Interviewer: The target is the DUF4325 domain-containing protein from Anaerostipes hadrus.

Target sequence: MMIQLKSFTKDAASRTKGLQLKTKLEHAIKEERNISVDFDGIDKFASPFFNNSFSALGIQYGFGTIEKIELLNISDNGKLVFDSSIENAKFLTMVKKSPLPL

Starting nanobody sequence: QVKLEESGGGLVQAGGSLRLSCAASERTFSPSIIAWFRQAPGAEREFVAVITWLDGNTYYADSVKGRFTISRDNAKVTVYLQMNNLKREDTAVYFCAVSRWPSASIGPEDFAYWGQGTQVTVSS

Folding the sequences together gives this model.
Amino acid sequence: MMIQLKSFTKDAASRTKGLQLKTKLEHAIKEERNISVDFDGIDKFASPFFNNSFSALGIQYGFGTIEKIELLNISDNGKLVFDSSIENAKFLTMVKKSPLPL
Amino acid sequence: QVKLEESGGGLVQAGGSLRLSCAASERTFSPSIIAWFRQAPGAEREFVAVITWLDGNTYYADSVKGRFTISRDNAKVTVYLQMNNLKREDTAVYFCAVSRWPSASIGPEDFAYWGQGTQVTVSS
Repeated sequence: MMIQLKSFTKDAASRTKGLQLKTKLEHAIKEERNISVDFDGIDKFASPFFNNSFSALGIQYGFGTIEKIELLNISDNGKLVFDSSIENAKFLTMVKKSPLPL
Repeated sequence: QVKLEESGGGLVQAGGSLRLSCAASERTFSPSIIAWFRQAPGAEREFVAVITWLDGNTYYADSVKGRFTISRDNAKVTVYLQMNNLKREDTAVYFCAVSRWPSASIGPEDFAYWGQGTQVTVSS
């Protein structure tokens, strides 16, 4: 399943657009589909978009599931914002669960 | 596959300081969470501190808060643990570990790559 961002947003920067992507991705995750997201035509990136899409789903379904999603045509800056969002979501998950290791 | 090289361990008097280093064979840790663990003889590995690579957010075990500082140098692809006011209970082998992709929890199984360990011994 491929989701083209430009079909419903001009940028990857807002919480609202992030939540729209979250809904589309969640449907595909529940169907156990191979997922790709196409960033062609997207030049603006900010953490609220990724926090409310990929990272929220990582918290909900596990980050192993998010790792399987292929990111197509994302710029270097977009990848950096994505990676930062994922790192911070993992970090918050860790500190909430119990920071004392087994 | 990431190879980690720890250094900076040794013998130190109580109240003293040491700085541990963890250098990677890769060009970046991103997107990773890097942690220090320690293991005293006969004990399980214990979480010490964690840092996020890109933003540098940190979290510490209660036993080391205010005494230990984790930091990173992105250009050198290196993570540090500054250990101050060392106590005998800090005596352990210290391990650096990297969670590259993707783990939702802090446990040994959530870290894909480990260093060999460096010994820290605190004498009275």

Designer: Every structure and outcome here is a computer prediction, with nothing measured in a lab.

Interviewer: Numbering each chain sequentially, if you tried Ile33 to Phe in the binder's CDR1 with Pro102 to Lys in CDR3, what would you anticipate?

Designer: A predicted improvement. Phe33 keeps isoleucine's contacts with the target's Lys90, Phe91 and Met94 and adds Glu87, so the larger ring may cover this helical surface better. Pro102 rests against the target's Phe63 and Glu67, whereas Lys102 only grazes that area. Neither swap can take the credit alone, and both enter the parent sequence, the best design so far.

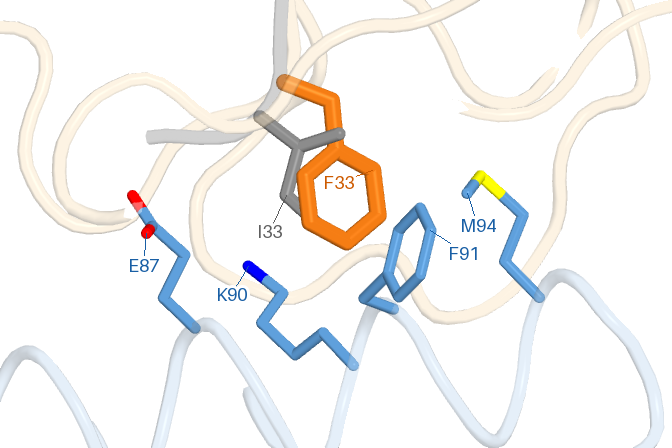
Binder Ile33 to Phe, with the old side chain gray, the new one orange, and target Glu87, Lys90, Phe91 and Met94 blue. Here and below, any dashes link polar atoms that lie close in one sampled model; some don't hold up in repeat predictions, and the text doesn't count them.

Interviewer: Relative to that parent sequence, is the CDR3 mutant Ile106 to Tyr a tighter or a looser binder?

Designer: Looser, by prediction. Isoleucine sits against the target's Met94, while tyrosine meets Leu100 in a target loop instead. That seems a poor exchange for a nonpolar contact with the helix, and Ile106 stays.

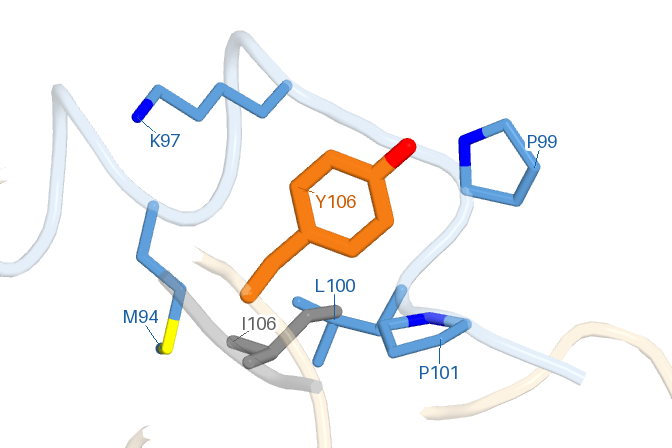
Binder Ile106 to Tyr, with target Met94, Lys97, Pro99, Leu100 and Pro101.

Interviewer: Is binding preserved when the binder has Phe33 to Asn?

Designer: No, it's predicted to be reduced. The ring's contacts with the target's Glu87, Lys90 and Phe91 disappear, leaving Met94. Nearby binder residues regain some contacts, but a small polar amide probably cannot replace a broad hydrophobic face.

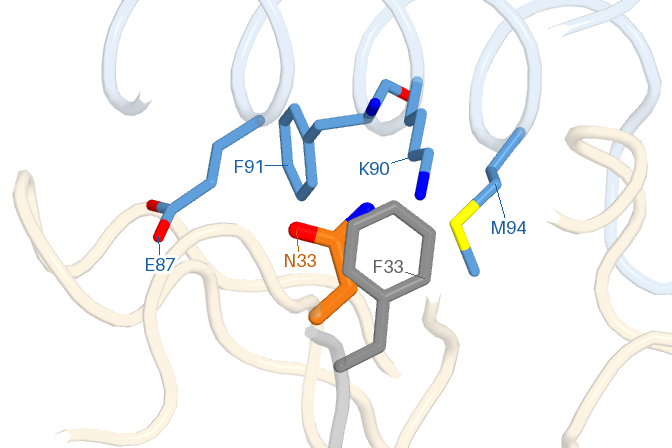
Binder Phe33 to Asn, with target Glu87, Lys90, Phe91 and Met94.

Interviewer: Up, down or flat: how does Leu54 to Asp in CDR2 affect binding?

Designer: Down, in the prediction. Leu54 lies against the target's Asp83 and Glu87, with a backbone hydrogen bond to the latter. The mutant cannot be placed reliably, so its contacts are unknown. Repulsion between the new carboxylate and those acidic residues is plausible, as is lost packing.

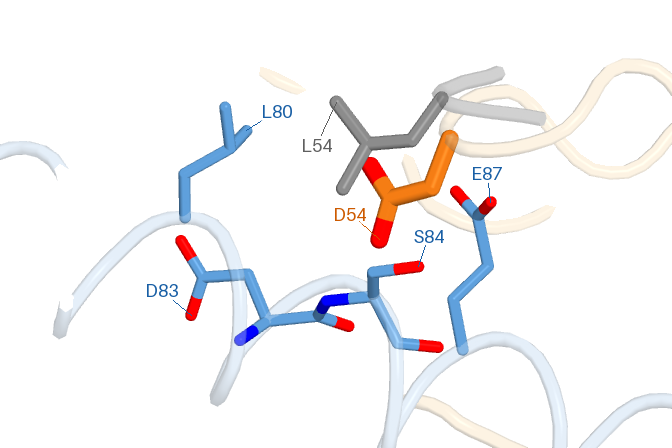
Binder Leu54 to Asp, laid onto the parent's pose, with target Leu80, Asp83, Ser84 and Glu87.

Interviewer: In which direction does Leu54 to Ala, at the same binder position, push binding?

Designer: Sharply downward, as computed. Again there is no trustworthy arrangement to inspect. Alanine is uncharged, so repulsion cannot explain both mutants. The common thread is probably the loss of leucine's nonpolar bulk, and the parent sequence keeps Leu54.

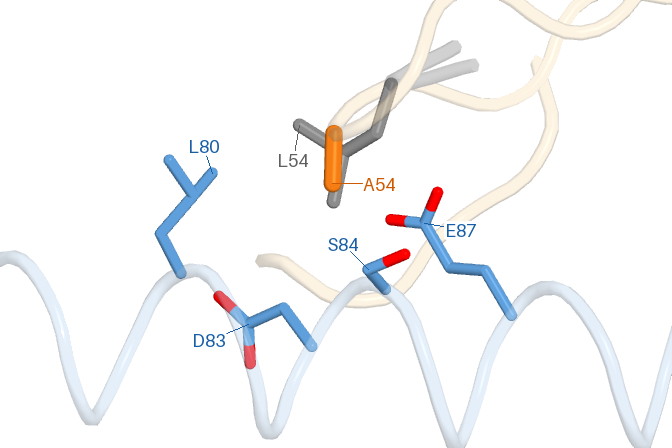
Binder Leu54 to Ala, with target Leu80, Asp83, Ser84 and Glu87.

Interviewer: Which way does binding move with Thr52 to Lys in CDR2?

Designer: Predicted binding moves far downward. Thr52 nestles against the target's Glu87 and Phe91, and with lysine the binder's placement becomes uncertain. A positive charge near glutamate might look attractive, but I suspect the long side chain lacks room.

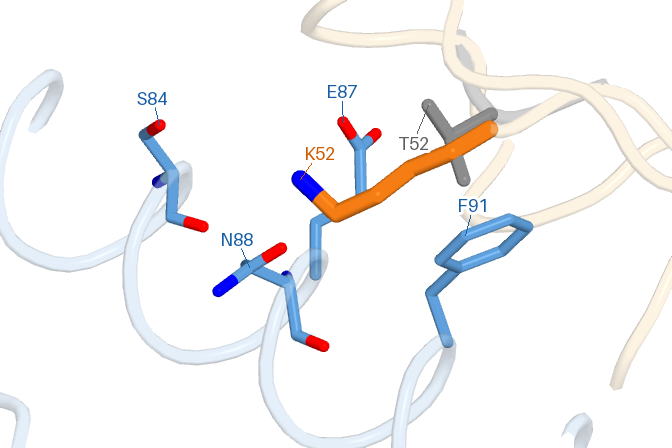
Binder Thr52 to Lys, laid onto the parent's pose, with target Ser84, Glu87, Asn88 and Phe91.

Interviewer: What would you anticipate from Asp55 to Thr, also in CDR2?

Designer: An improvement in modelled binding. Asp55 hydrogen-bonds to the target's Ser84 but holds a negative charge near Glu87. Threonine leans against Ser84, keeps the backbone hydrogen bond to Glu87 and adds a further hydrogen bond to it. Replacing a like charge with a neutral hydroxyl likely suits this acidic patch. Thr55 joins the parent sequence.

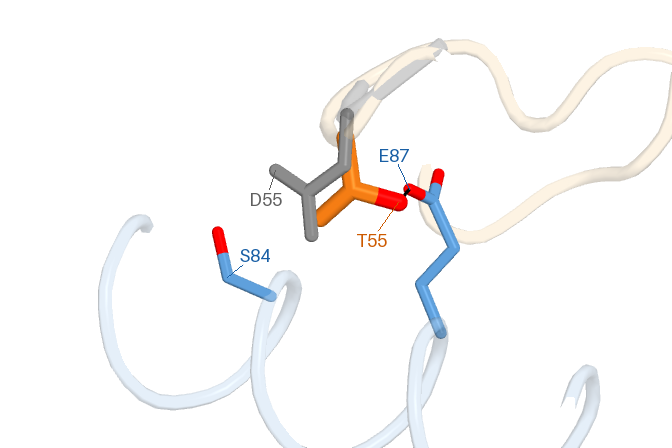
Binder Asp55 to Thr, with target Ser84 and Glu87.

Interviewer: Is a mutant with Ser30 to Asp in CDR1 and Val50 to Lys in CDR2 tighter or looser than the updated parent sequence?

Designer: Much looser, according to the prediction, and without a dependable placement. In the parent, Ser30 skims the target's Lys79 and Asp83, and Val50 touches its Met94. Lysine may be crowding a hydrophobic spot, or aspartate may be repelled by Asp83, but the effects cannot be separated. Neither swap is kept.

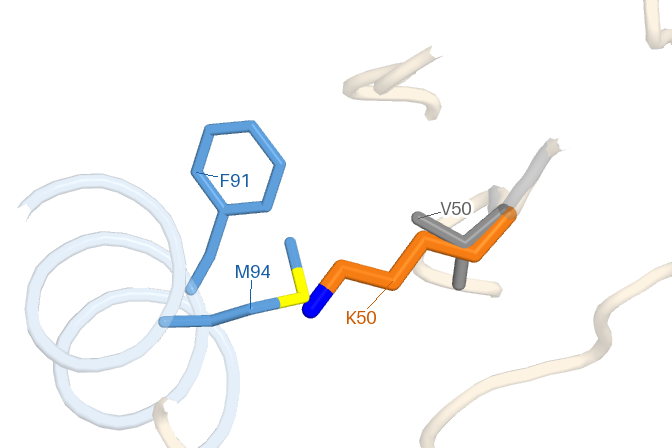
Binder Val50 to Lys, laid onto the parent's pose, with target Phe91 and Met94.

Interviewer: Is binding preserved with Leu54 to Met in CDR2 plus Trp101 to Met in CDR3?

Designer: No, it's expected to weaken. Met54 retains leucine's contacts and adds the target's Ser84. Trp101 spreads across the target's Phe63, Ile66, Glu67, Phe82, Ile86 and Lys90, while Met101 keeps only the backbone hydrogen bond to Lys90. That points toward position 101, though this pairing cannot establish it.

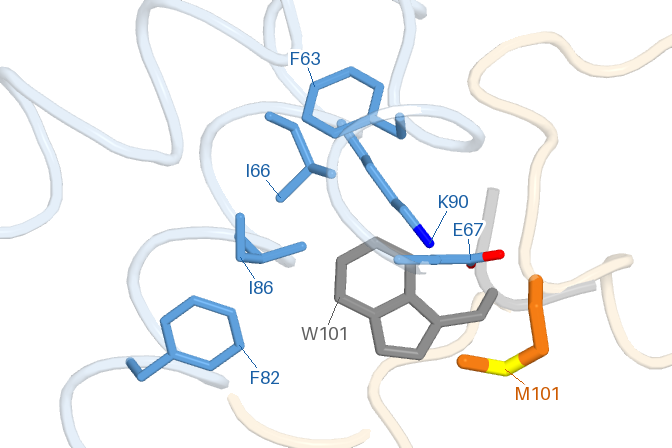
Binder Trp101 to Met, with target Phe63, Ile66, Glu67, Phe82, Ile86 and Lys90.

Interviewer: Up, down or flat for Phe33 to Asn, now that the binder carries Thr55?

Designer: Down again, as modelled. Phenylalanine presses against the target's Lys90, Phe91 and Met94, whereas asparagine only brushes Glu87, Lys90 and Met94. The same result in both backgrounds strengthens the case for a hydrophobic side chain here.

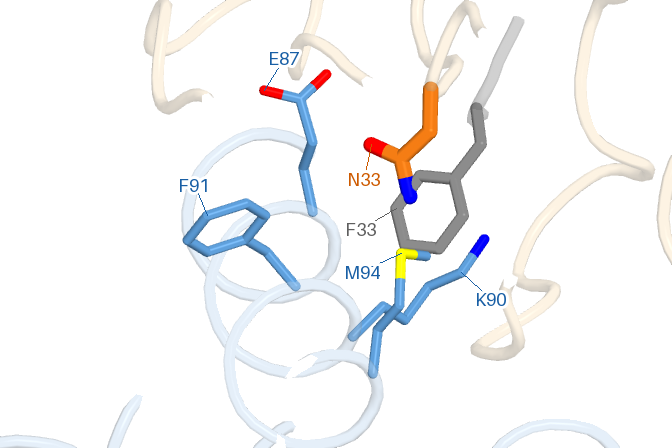
Binder Phe33 to Asn, with target Glu87, Lys90, Phe91 and Met94.

Interviewer: In which direction does Arg100 to Gly in CDR3 push binding?

Designer: Nowhere; predicted binding stays about level. Arg100 has only a glancing contact with the target's Lys90, and glycine makes a backbone hydrogen bond to that residue. The arginine side chain seems to contribute little, and the parent sequence is unchanged.

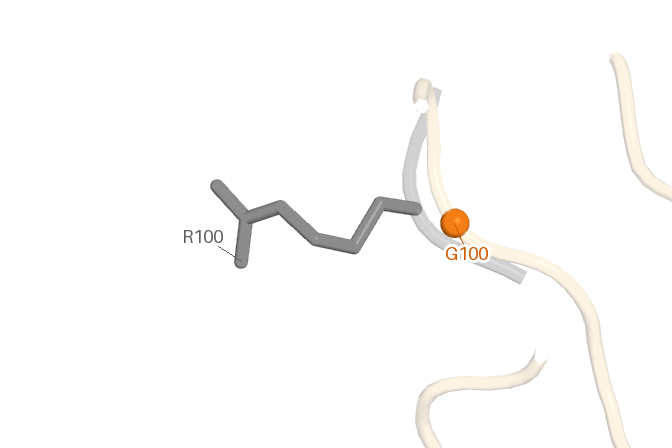
Binder Arg100 to Gly, with no target residue close enough to be drawn.

Interviewer: Which way does binding move with Asn57 to Ile in CDR2?

Designer: Downward, by computation. Both side chains touch the target's Phe91, so the local contacts don't explain it. Elsewhere, the binder's Pro31 loses the target's Asp83 and Glu87, and the binder's Ala104 loses the target's Phe63, which may reflect a subtle change in seating.

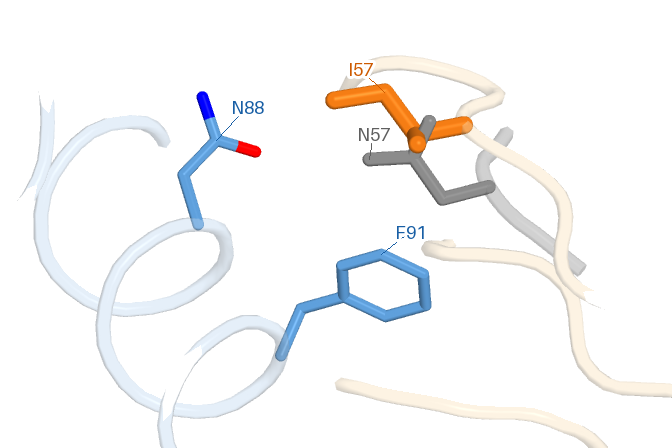
Binder Asn57 to Ile, with target Asn88 and Phe91.

Interviewer: If you tried Asn57 to Val in the binder, what would you anticipate?

Designer: A predicted decline. Valine also keeps contact with the target's Phe91, but the binder's Pro31 loses the same partners and its Trp101 parts from the target's Glu67. Both replacements are nonpolar and branch near the backbone. They may fit the loop poorly or lack a useful amide beside the target's Asn88. Asn57 stays.

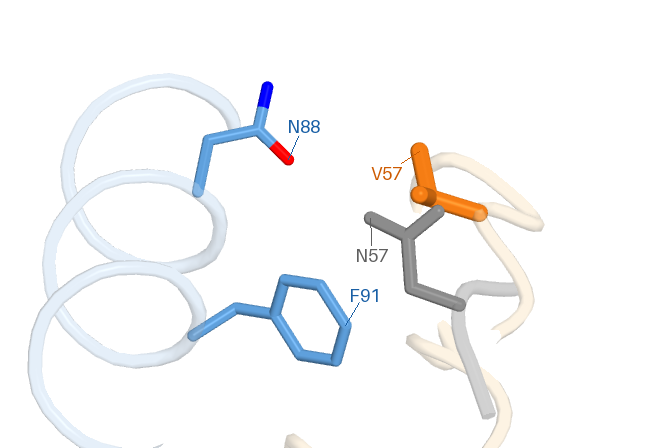
Binder Asn57 to Val, with target Asn88 and Phe91.

Interviewer: Relative to the parent sequence, is the CDR3 mutant Trp101 to Arg tighter or looser?

Designer: Far tighter, in the prediction. Arginine gives up most of tryptophan's broad packing, but stays against the target's Glu67, forms a salt bridge with it and keeps the backbone hydrogen bond to Lys90. Methionine shed that packing with no charge pair in return, so the salt bridge is the likely advantage. Arg101 enters the parent sequence.

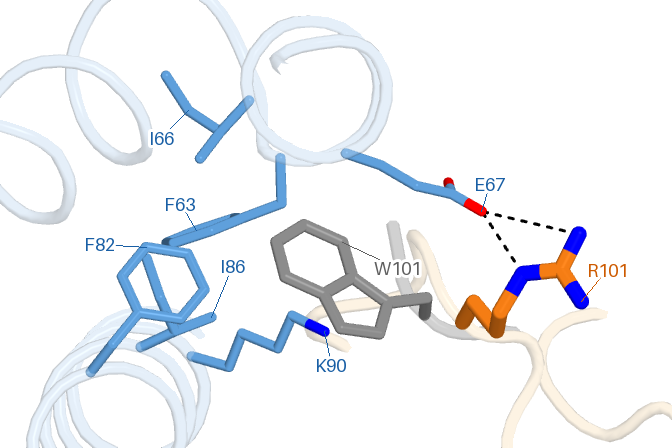
Binder Trp101 to Arg, with target Phe63, Ile66, Glu67, Phe82, Ile86 and Lys90.

Interviewer: Is binding preserved with Arg101 to Tyr and Ile106 to Val together in CDR3?

Designer: No, predicted binding is greatly reduced. Tyr101 leaves the target's Glu67 and hydrogen-bonds to its Asp83, while Val106 trades the target's Met94 for Phe63 and Lys90. The whole binder shifts. Losing the salt bridge probably matters, though either swap could contribute, and both are dropped.

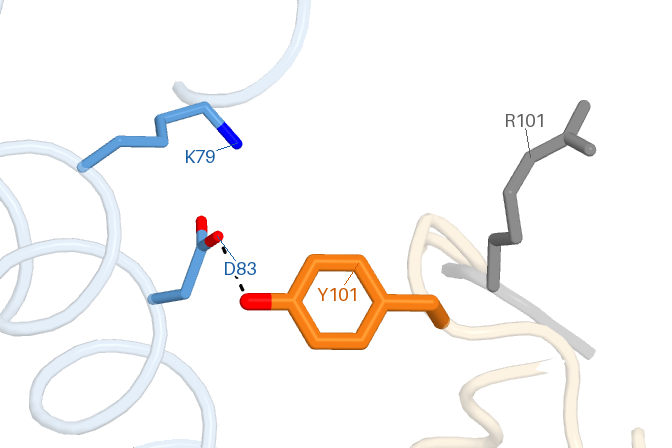
Binder Arg101 to Tyr, with the old binder laid onto the new pose beside target Lys79 and Asp83.

Interviewer: Up, down or flat: what does Ser32 to Ile in CDR1 do?

Designer: Steeply down, as predicted. Serine hydrogen-bonds to the target's Lys90, whereas isoleucine has no hydroxyl and scarcely reaches Glu87. The salt bridge from the binder's Arg101 to the target's Glu67 also disappears, suggesting that this small polar residue helps hold the wider interface in place.

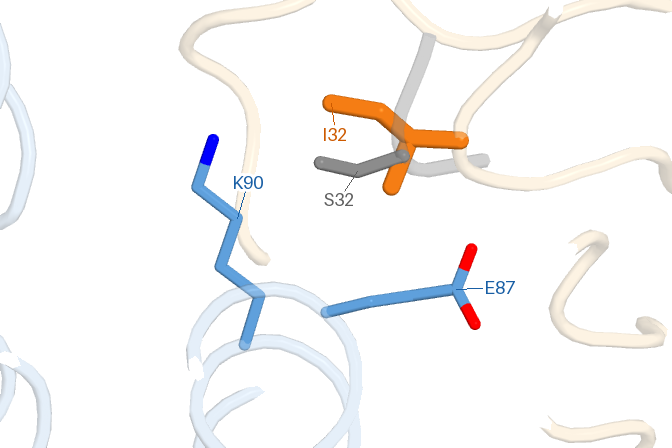
Binder Ser32 to Ile, with target Glu87 and Lys90.

Interviewer: Which design comes out best overall?

Designer: The one carrying Ile33 to Phe, Asp55 to Thr, Trp101 to Arg and Pro102 to Lys. It is predicted to bind far better than the starting nanobody, with a confidently modelled interface.

Final sequence: QVKLEESGGGLVQAGGSLRLSCAASERTFSPSFIAWFRQAPGAEREFVAVITWLTGNTYYADSVKGRFTISRDNAKVTVYLQMNNLKREDTAVYFCAVSRRKSASIGPEDFAYWGQGTQVTVSS

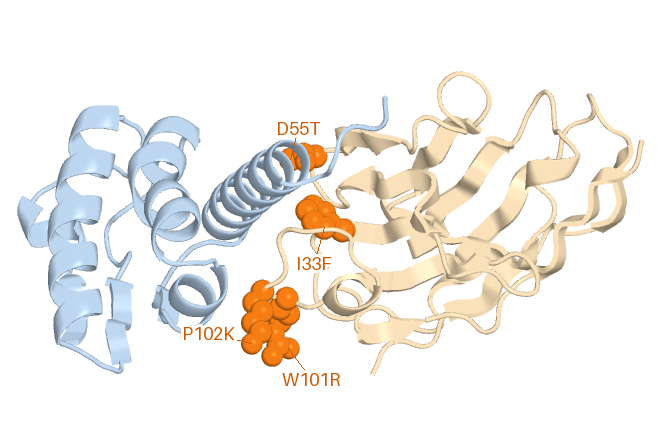
The whole final complex, with the target pale blue, the binder pale orange and the side chains that differ from the start as orange spheres.

Interviewer: What does this target want from a binder?

Designer: The predictions favor hydrophobic cover around the target's Phe91 and Met94, supplied by the binder's Phe33, Tyr59 and Ile106. Along the target's acidic stretch at Asp83 and Glu87, they favor an uncharged CDR2 surface, with compact threonine at 52, bulky leucine at 54 and a hydrogen-bonding threonine at 55. They also favor well-placed polar partners: binder Ser32 for target Lys90, binder Asn57 for target Asn88, and especially binder Arg101 for target Glu67.

On the binder, they argue against small or polar replacements at 33 and 54, negative charge at 54 or 55, branched nonpolar residues at 32 or 57, and tyrosine at 106. Positive charge appears to need the right geometry, since lysine is strongly disfavored at 52 despite a nearby target glutamate, while arginine is strongly favored at 101, where it can form a salt bridge.